# Nanobody design against a Thiorhodovibrio response regulator

The target is a Thiorhodovibrio response regulator with a CheY-like receiver domain and a winged-helix DNA-binding domain.

Target sequence, possibly a single domain: MHILIVDDDPLAAELSAAILQAAGYQTLVAEQALDALEQLEANPDLDVVVSDMHMPLMNGIEFFAEVRERGYPCRFILLTGDAPEELQTQQPGLDACLLKDFSLEHSLPRLVAELTASRHEA

Starting nanobody, numbered sequentially along the chain: QVQLVESGGGLVQPGGSLRLSCVDSRSNFGSYSKNWYRQAPGKERELVAALFRDGETYYADSVKGRFTISRDNAKNTVYLQMRDLKPEDTAVYYCNLYNISSGYPTPWGQGTQVTVSS

The two are predicted to dock like this:
């Protein structure tokens, strides 16, 4: 199981990686959406993308659209500091949208487990 | 090949202190994030503290202010100084190293048991 973490804040990216590593996942990190697209192309075994919403040049929603336009079937989780329910409603193709708060340590690995346990169908 | 050896655990009373050590024999020790995790019986393993490559630290809210992570690069050792220990801190503690560029986690060691009880 491989997870791509996309976040332009390197400390936030390292924290997300450490959290998911506790749950036994392998993680790769991209600090911007263009690097993340290169990683997706180079690593066809990436099953899950965990992307921050706010990134320069290409934000998380624009990145999600590009991932789907290129035909990558990975699960896509968007992390936001605000209103995850509204973002999910506006982007129903997202597999999930999570709040970046104190509960992320527990919510993120639980969500990844739930999404990958659902028969691995895209 | 076992590369990580945790030590320093033991039985301690509430309010006590312990210092955990994790020795890594690899020569590239300084290029990895150094993370401490713990797993209580019947619970999932959780991140407790991290020392990132840029020197920044992270602490779980449950241990912030009581635990301090540090390193000694000359000894290839990362430490977890635990103070004001509580029964909720009872767990097996593991260290693990993470290379953000490779994404491959180091296999888990056996860990070191910390028990906080009267």
């Amino acid at each position: 199981m491989h997870i791509l973490i996309v976040d332009d804040d390197p400390l936030a990216a390292e924290l997300s990686a450490a959290i998911l590593q506790a749950a036994g996942y392998q993680t790769l990190v991209a600090e911007q959406a263009l690097d993340a697209l290169e990683q997706l192309e180079a690593n066809p075994d990436l099953d899950v993308v965990v992307s921050d919403m706010h990134m320069p040049l290409m934000n998380g929603i624009e990145f999600f659209a590009e991932v789907r336009e290129r035909g990558y079937p990975c699960r896509f989780i968007l992390l936001t500091g605000d209103a995850p329910e509204e973002l999910q409603t506006q982007q129903p193709g997202l597999d999930a949208c999570l709040l970046k708060d104190f509960s992320l340590e527990h919510s993120l690995p639980r969500l990844v487990a739930e999404l990958t346990a659902s028969r691995h169908e895209a | 090949q076992v590369q990580l050896v945790e030590s320093g655990g033991g039985l301690v009373q509430p309010g006590g202190s312990l210092r955990l050590s994790c020795v890594d024999s690899r020569s590239n020790f300084g290029s990895y994030s150094k993370n401490w995790y713990r797993q209580a019986p019947g619970k999932e393993r959780e991140l407790v503290a991290a020392l990132f490559r840029d020197g920044e630290t992270y602490y779980a809210d449950s241990v912030k202010g009581r635990f301090t992570i540090s390193r000694d690069n000359a000894k290839n050792t990362v430490y977890l100084q635990m103070r004001d220990l509580k029964p909720e801190d009872t767990a097996v503690y593991y260290c693990n190293l993470y290379n953000i560029s490779s994404g491959y986690p180091t296999p888990w060691g056996q860990g070191t048991q910390v028990t906080v009880s009267s």

No experiment backs the structures or binding outcomes here; all are computed predictions.

## Mutant 1

What happens when the binder changes from F to L at position 52, in CDR2, and from I to F at position 100, in CDR3?

Predicted affinity falls, so the starting design remains the running best. Binder F52 rests against target L11, E14 and L15, while binder I100 lies against target E14 and V29. The mutant cannot be placed reliably on the target. Both replacements are hydrophobic, which suggests that shape also matters at one or both sites.

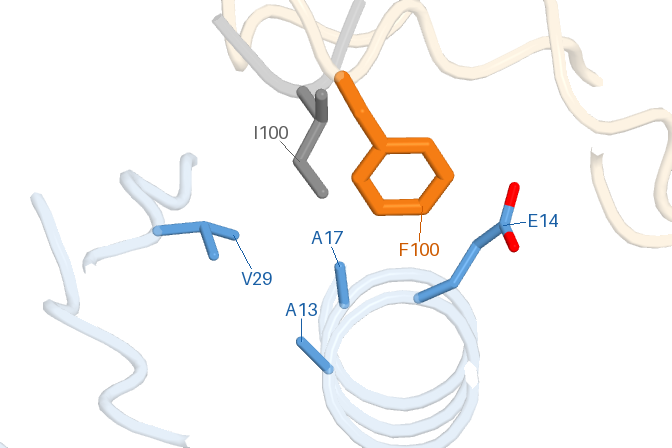
I to F at position 100 beside target A13, E14, A17 and V29, with the old side chain gray, the new one orange and target residues blue. Throughout, dashed lines are the polar contacts of just the one model drawn; the text follows the consensus of the predictions, so the two can differ.

## Mutant 2

How does the binder fare with Y to H at position 98 and I to S at position 100, both in CDR3?

It is predicted to bind more weakly than the running best. Binder Y98 contacts target A17 and Q21 and hydrogen-bonds to target T27, while binder I100 covers target E14 and V29. The smaller, more polar replacements offer less nonpolar surface, a possible cause, but their contacts are uncertain and their effects cannot be separated.

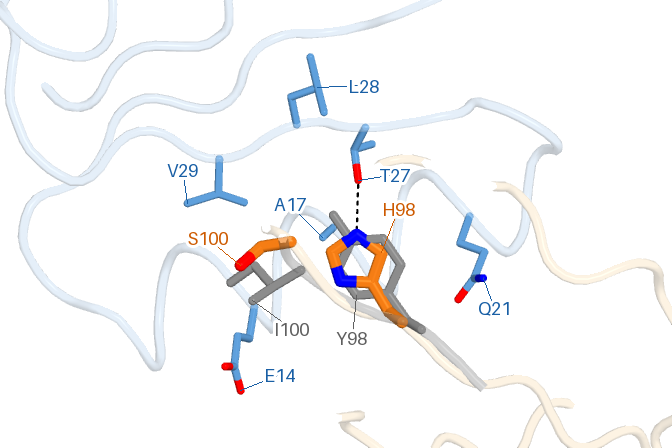
Y to H at position 98 and I to S at position 100, near target E14, A17, Q21, T27 and V29.

## Mutant 3

What does S to N at position 33, in CDR1, do?

The change is predicted to destabilize the complex. Binder S33 only grazes target E14, and no dependable arrangement emerges with asparagine. The larger amide may fit poorly here, although so light a contact explains little.

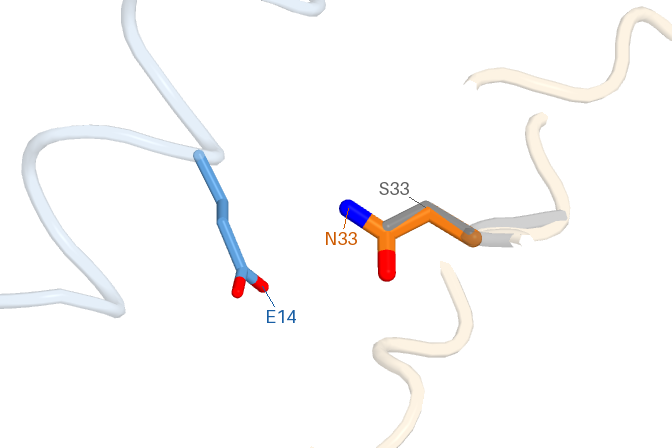
S to N at position 33, beside target E14.

## Mutant 4

What follows from F to L at position 52 and E to R at position 56, both in CDR2?

Predicted affinity decreases. Binder F52 and E56 both lean on target L11, and the ring also reaches target E14 and L15. The mutant's position on the target is unresolved. Removing the ring, reversing the charge or both could disturb this patch.

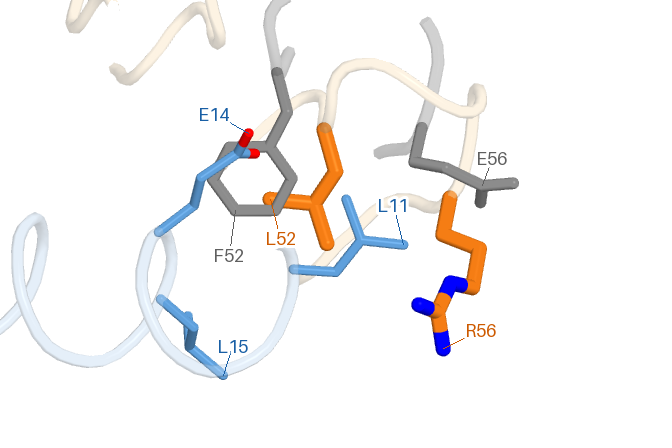
F to L at position 52 and E to R at position 56, with target L11, E14 and L15.

## Mutant 5

How does G to A at position 103, in CDR3, affect the complex?

The mutant is predicted to bind more weakly. Binder G103 forms a backbone-to-backbone hydrogen bond with T27, in a target strand. Alanine adds a methyl group and restricts the backbone, which might upset that pairing in this version of the loop, but there is no trustworthy model to confirm it.

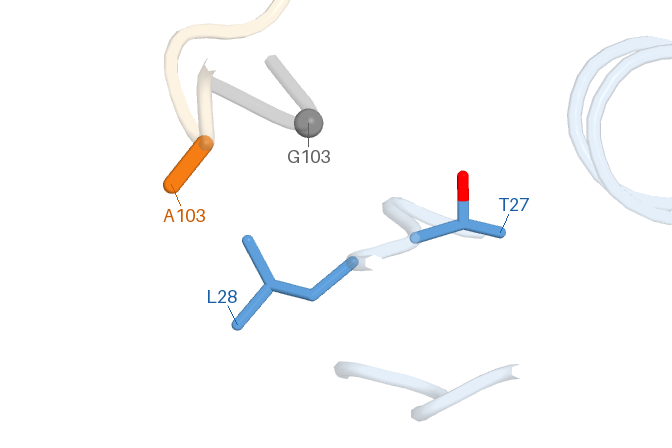
G to A at position 103, next to target T27 and L28.

## Mutant 6

What comes of N to Y at position 96 and P to L at position 105, both in CDR3?

Together they are predicted to destabilize the complex. Binder N96 has no consistent partner on the target, while binder P105 sits against target Q21. The new contacts cannot be established. Added bulk or the loss of proline's rigidity may alter the loop.

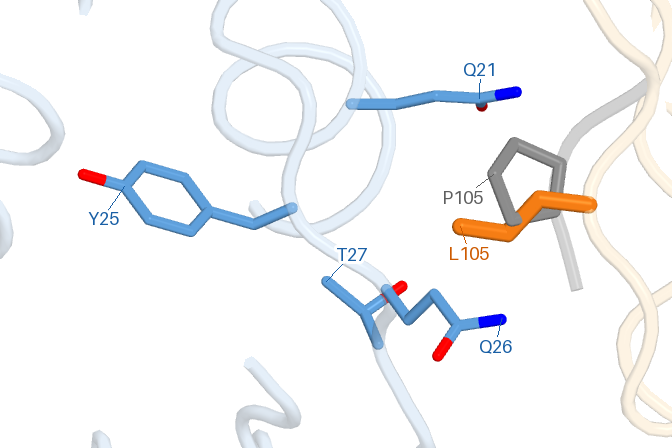
P to L at position 105, overlaid on the earlier design's pose, with target Q21, Y25, Q26 and T27.

## Mutant 7

What if CDR3 takes Y to N at position 98 and P to V at position 105?

Predicted affinity falls below that of the running best, still the starting design. Binder Y98 and P105 both meet target Q21, and the tyrosine also reaches target A17 and T27. Changing both may unsettle the region around target Q21, though the mutant's placement is too uncertain to tell.

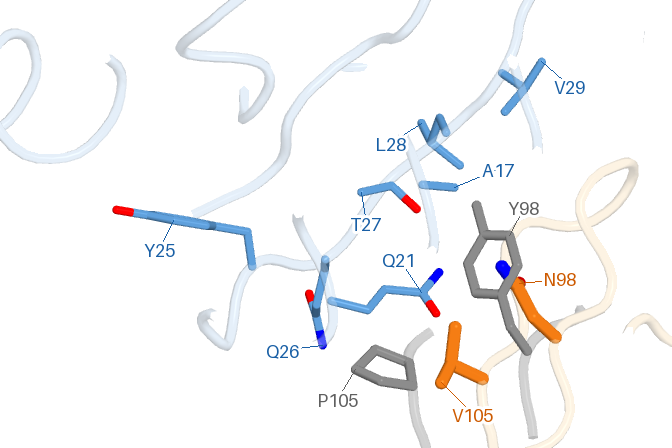
Y to N at position 98 and P to V at position 105, near target A17, Q21, Q26 and T27.

## Mutant 8

What is the effect of D to S at position 54, in CDR2?

Predicted affinity rises, and this mutant becomes the running best. Binder D54 presses against target L11, whereas serine only brushes it, so extra contact does not explain the gain. Plausibly, a small neutral group is easier to accommodate than a carboxylate beside a leucine, on a helix that also carries the acidic target E14.

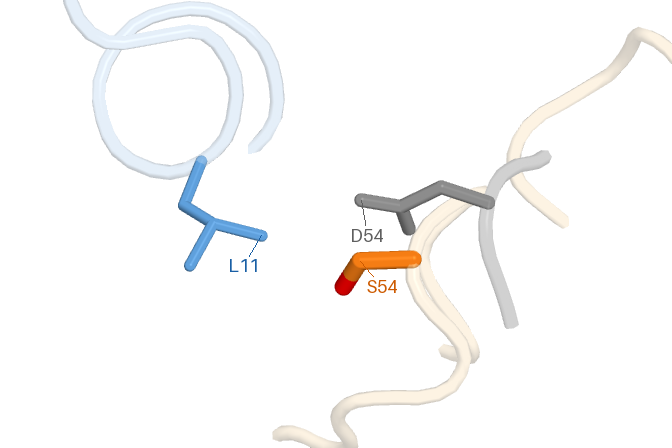
D to S at position 54, beside target L11.

## Mutant 9

With binder S54 carried forward, what do N to L at position 35, in CDR1, and I to V at position 100 do?

The pair is predicted to destabilize the complex. Binder N35 lightly touches target A18 and Q21, and binder I100 now fits against target A13, E14 and V29. No clear binding mode emerges for the mutant. Valine may cover that patch less fully, or leucine may be ill suited to position 35.

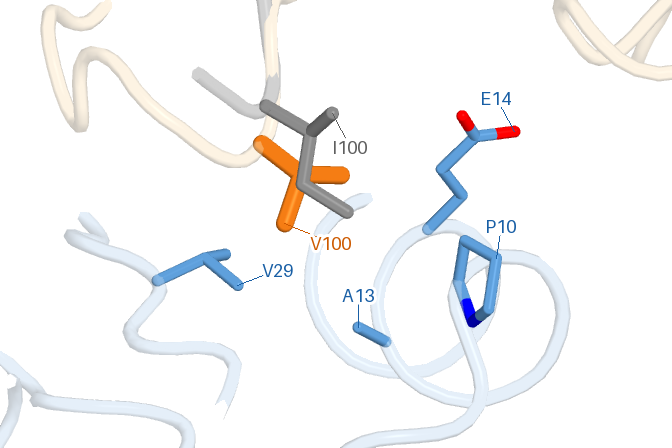
I to V at position 100, overlaid on the earlier design's pose, with target P10, A13, E14 and V29.

## Mutant 10

How does the binder respond to Y to I at position 104, in CDR3?

Predicted affinity is essentially unchanged, and the running best keeps its tyrosine. Neither side chain holds a consistent contact with the target in this design, which may be why trading a ring for a branched chain matters little.

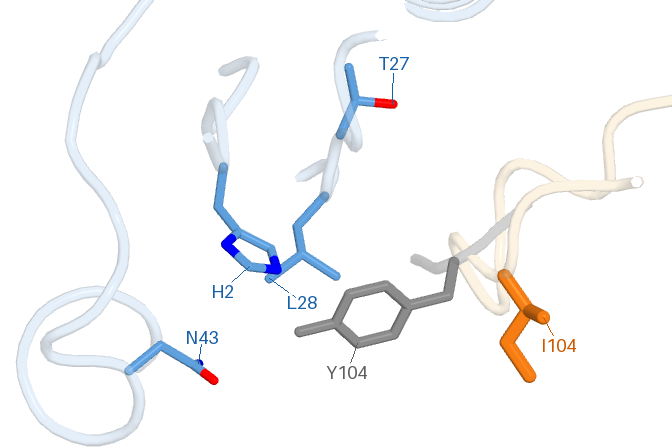
Y to I at position 104, with target H2, T27, L28 and N43.

## Mutant 11

What results from F to K at position 52 with Y to N at position 98?

Predicted affinity falls sharply. In the running best, binder F52 spans target L11, E14 and L15, and binder Y98 lies against target A17 and Q21. The mutant has no reliable placement. A charged lysine could be costly beside two target leucines, but the pair does not isolate that effect.

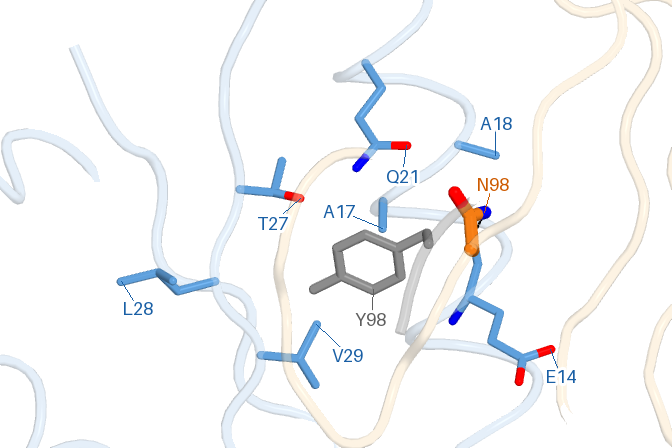
Y to N at position 98, near target A17, A18, Q21 and T27.

## Mutant 12

What happens in CDR3 with N to Q at position 96 and P to N at position 105?

The mutant is predicted to bind more tightly, and both changes join S54 in the running best. Binder Q96 just reaches target Q21, where N96 has no lasting contact. Binder P105 only skims target Q21 in the preceding design, and its replacement skims target Q21 and Q26. Amides may suit this polar patch, but such faint contacts do not reveal which change helps.

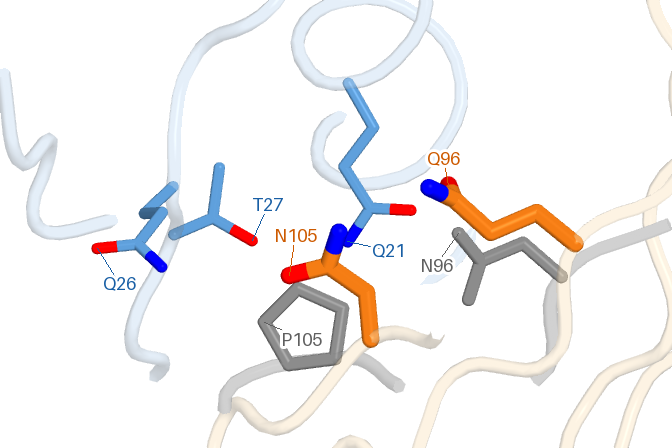
P to N at position 105 and N to Q at position 96, with target Q21, Q26 and T27.

## Mutant 13

How do F to L at position 52 and G to S at position 103 affect the new running best?

They are predicted to destabilize the complex greatly. Binder F52 covers target L11, E14 and L15, whereas binder G103 has only glancing contact with target T27 and L28. The mutant's contacts are unresolved. Losing the ring is a reasonable suspect, though this pair alone cannot establish it.

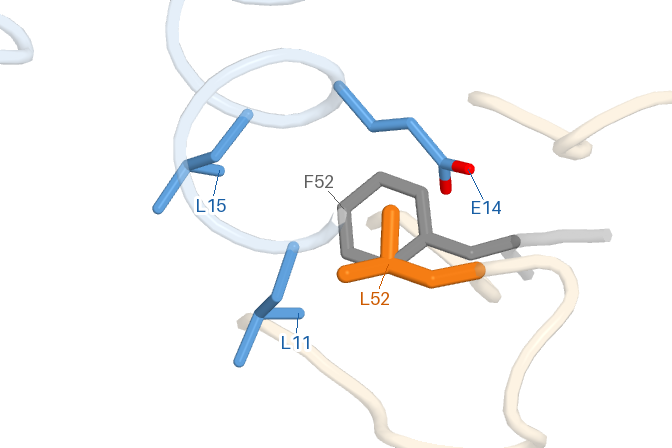
F to L at position 52, beside target L11, E14 and L15.

## Mutant 14

What if CDR2 takes R to Y at position 53 and Y to R at position 58?

This mutant is predicted to bind far more weakly. Binder R53 forms a salt bridge with target E14, while binder Y58 rests on target L15 and hydrogen-bonds to target E105. The mutant cannot be positioned with confidence. Net charge is preserved, so the location of the charge, the ring or both seems to matter.

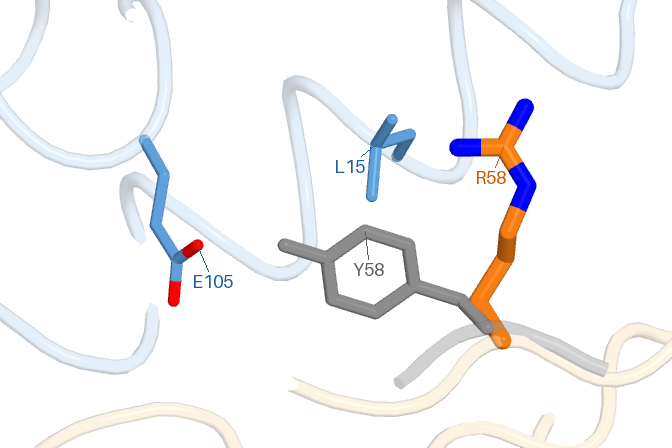
Y to R at position 58, with target L15 and E105.

## Mutant 15

What does S to T at position 54 do?

Predicted affinity decreases, and serine stays. Both binder residues make only marginal contact with target L11, so the contacts leave the loss unexplained. Threonine keeps the hydroxyl but adds a branch near the backbone, which may suit this part of CDR2 less well.

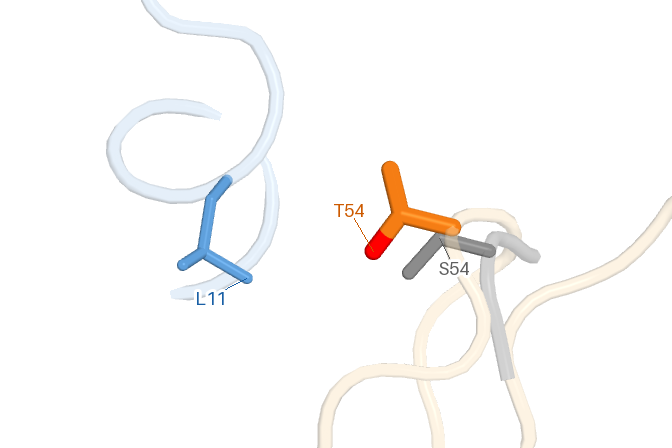
S to T at position 54, beside target L11.

## Mutant 16

How does G to S at position 103 fare alone?

Predicted affinity holds about level, and the running best is unchanged. Either residue lightly touches target T27 and L28. Elsewhere, binder S33 and Y37 gain hydrogen bonds to target E14 and Q21, respectively, and binder Y104 meets target H2, while binder I100 loses target A13. Because serine is tolerated alone, the large loss in mutant 13 points to F to L at position 52.

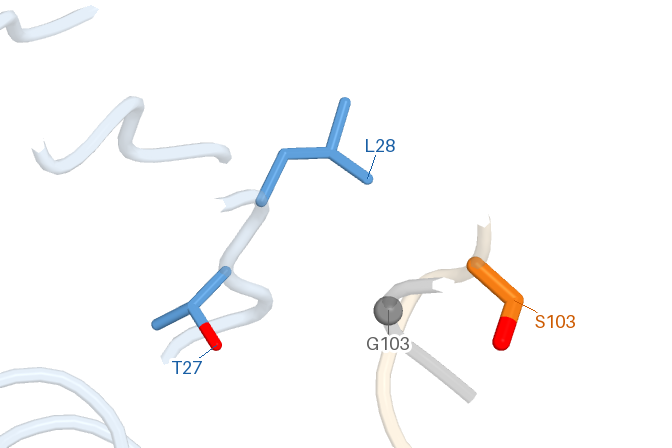
G to S at position 103, next to target T27 and L28.

## Mutant 17

What is the effect of S to Y at position 101, in CDR3?

The mutant is predicted to bind about as tightly as the running best, and is not carried forward. Binder S101 has no regular target partner, whereas tyrosine lies against target E31 and hydrogen-bonds to it. Binder I100 loses contact with target A13, which might offset the addition.

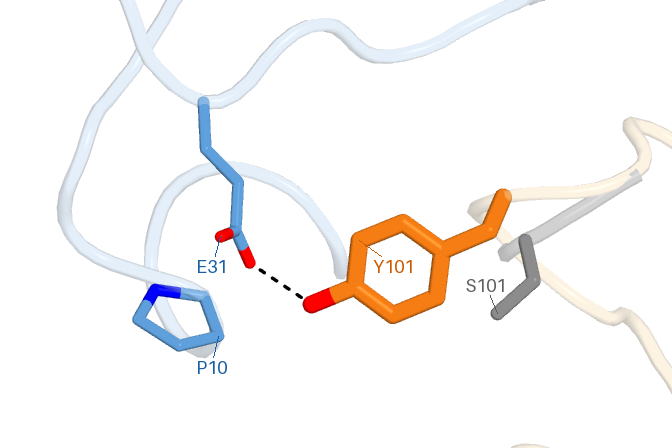
S to Y at position 101, with target P10 and E31.

## Mutant 18

What follows from F to N at position 52 and Y to M at position 58?

Predicted affinity falls. The original rings share target L15, with binder F52 also reaching target L11 and E14 and binder Y58 bonding to target E105. The mutant is modelled in a different pose: binder N52 contacts target L34 and hydrogen-bonds to target E38, while binder M58 meets target L34, L57 and M58. The move suggests that one or both rings help hold the original pose.

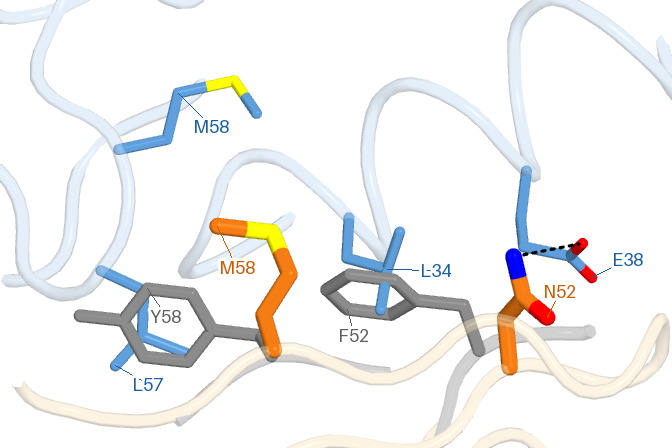
Y to M at position 58 and F to N at position 52, with the old binder overlaid on the new pose beside target L34, E38, L57 and M58.

## Mutant 19

What comes of Y to N at position 98 with G to S at position 103?

Predicted affinity increases greatly, making this the running best. Binder Y98 contacts target A17 and Q21 and hydrogen-bonds to target T27, yet its replacement merely grazes target Q21. Position 103 stays in light contact with target T27 and L28. Elsewhere, binder Y37 gains a hydrogen bond to target Q21, and binder R53 gains packing and a backbone hydrogen bond with target E14, while binder I100 loses target A13.

Serine alone makes little difference in mutant 16, so the gain depends on N98, possibly in partnership with S103. The smaller residue may let the surrounding interface settle. The same asparagine appears in mutants 7 and 11, where predicted affinity falls, but with different accompanying changes and without Q96 and N105.

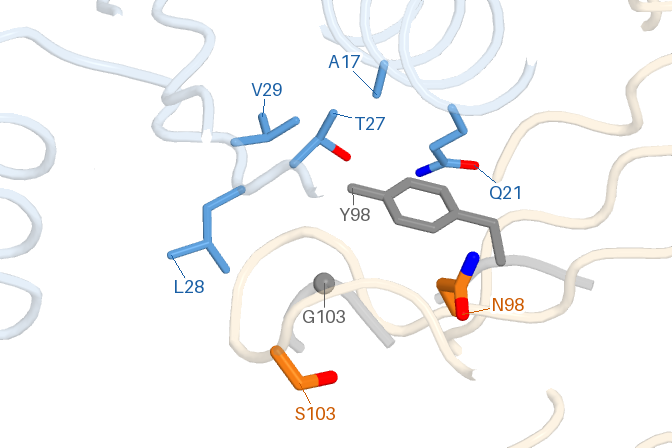
Y to N at position 98 and G to S at position 103, with target A17, Q21, T27, L28 and V29.

## The resulting design

Mutant 19 is the overall best and is predicted to bind far more tightly than the starting nanobody. It carries D to S at position 54, N to Q at position 96, Y to N at position 98, G to S at position 103 and P to N at position 105.

Final sequence: QVQLVESGGGLVQPGGSLRLSCVDSRSNFGSYSKNWYRQAPGKERELVAALFRSGETYYADSVKGRFTISRDNAKNTVYLQMRDLKPEDTAVYYCQLNNISSSYNTPWGQGTQVTVSS

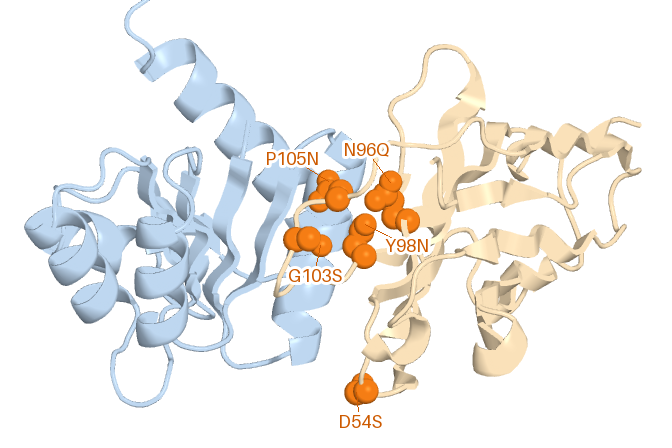
The whole final complex, with the target pale blue, the binder pale orange and side chains that differ from the start as orange spheres.

## What this target wants from a binder

Along the target helix bearing L11, E14 and L15, the predictions favor aromatic binder residues F52 and Y58, with a positive R53 to pair with target E14 and E31. Small, neutral serine is preferred at binder position 54. The framework contributes too: binder Y37 and L47 cover target A18, and the tyrosine hydrogen-bonds to that residue's backbone and to target Q21.

Along the target strand, the predictions favor a hydrophobic binder I100, lying against target E14 and V29 and pairing with the latter's backbone. Amides are favored at binder positions 96, 98 and 105 in combination, with N105 hydrogen-bonding to target Q21, Y25, Q26 and T27. Binder Y104, replaceable in an earlier design, ends up contacting target H2, Q26 to L28, D45 and L46, so a position's role can shift as its neighbors change.

The predictions argue against replacing binder F52 or I100, or swapping the residues at 53 and 58, although that evidence comes from paired changes. They also disfavor binder N33, D54, T54 and A103 in the designs where these appear. An added hydrogen bond does not by itself raise predicted affinity: the favored design keeps its hydrophobic anchors and surrounds them with polar side chains that appear to fit well together.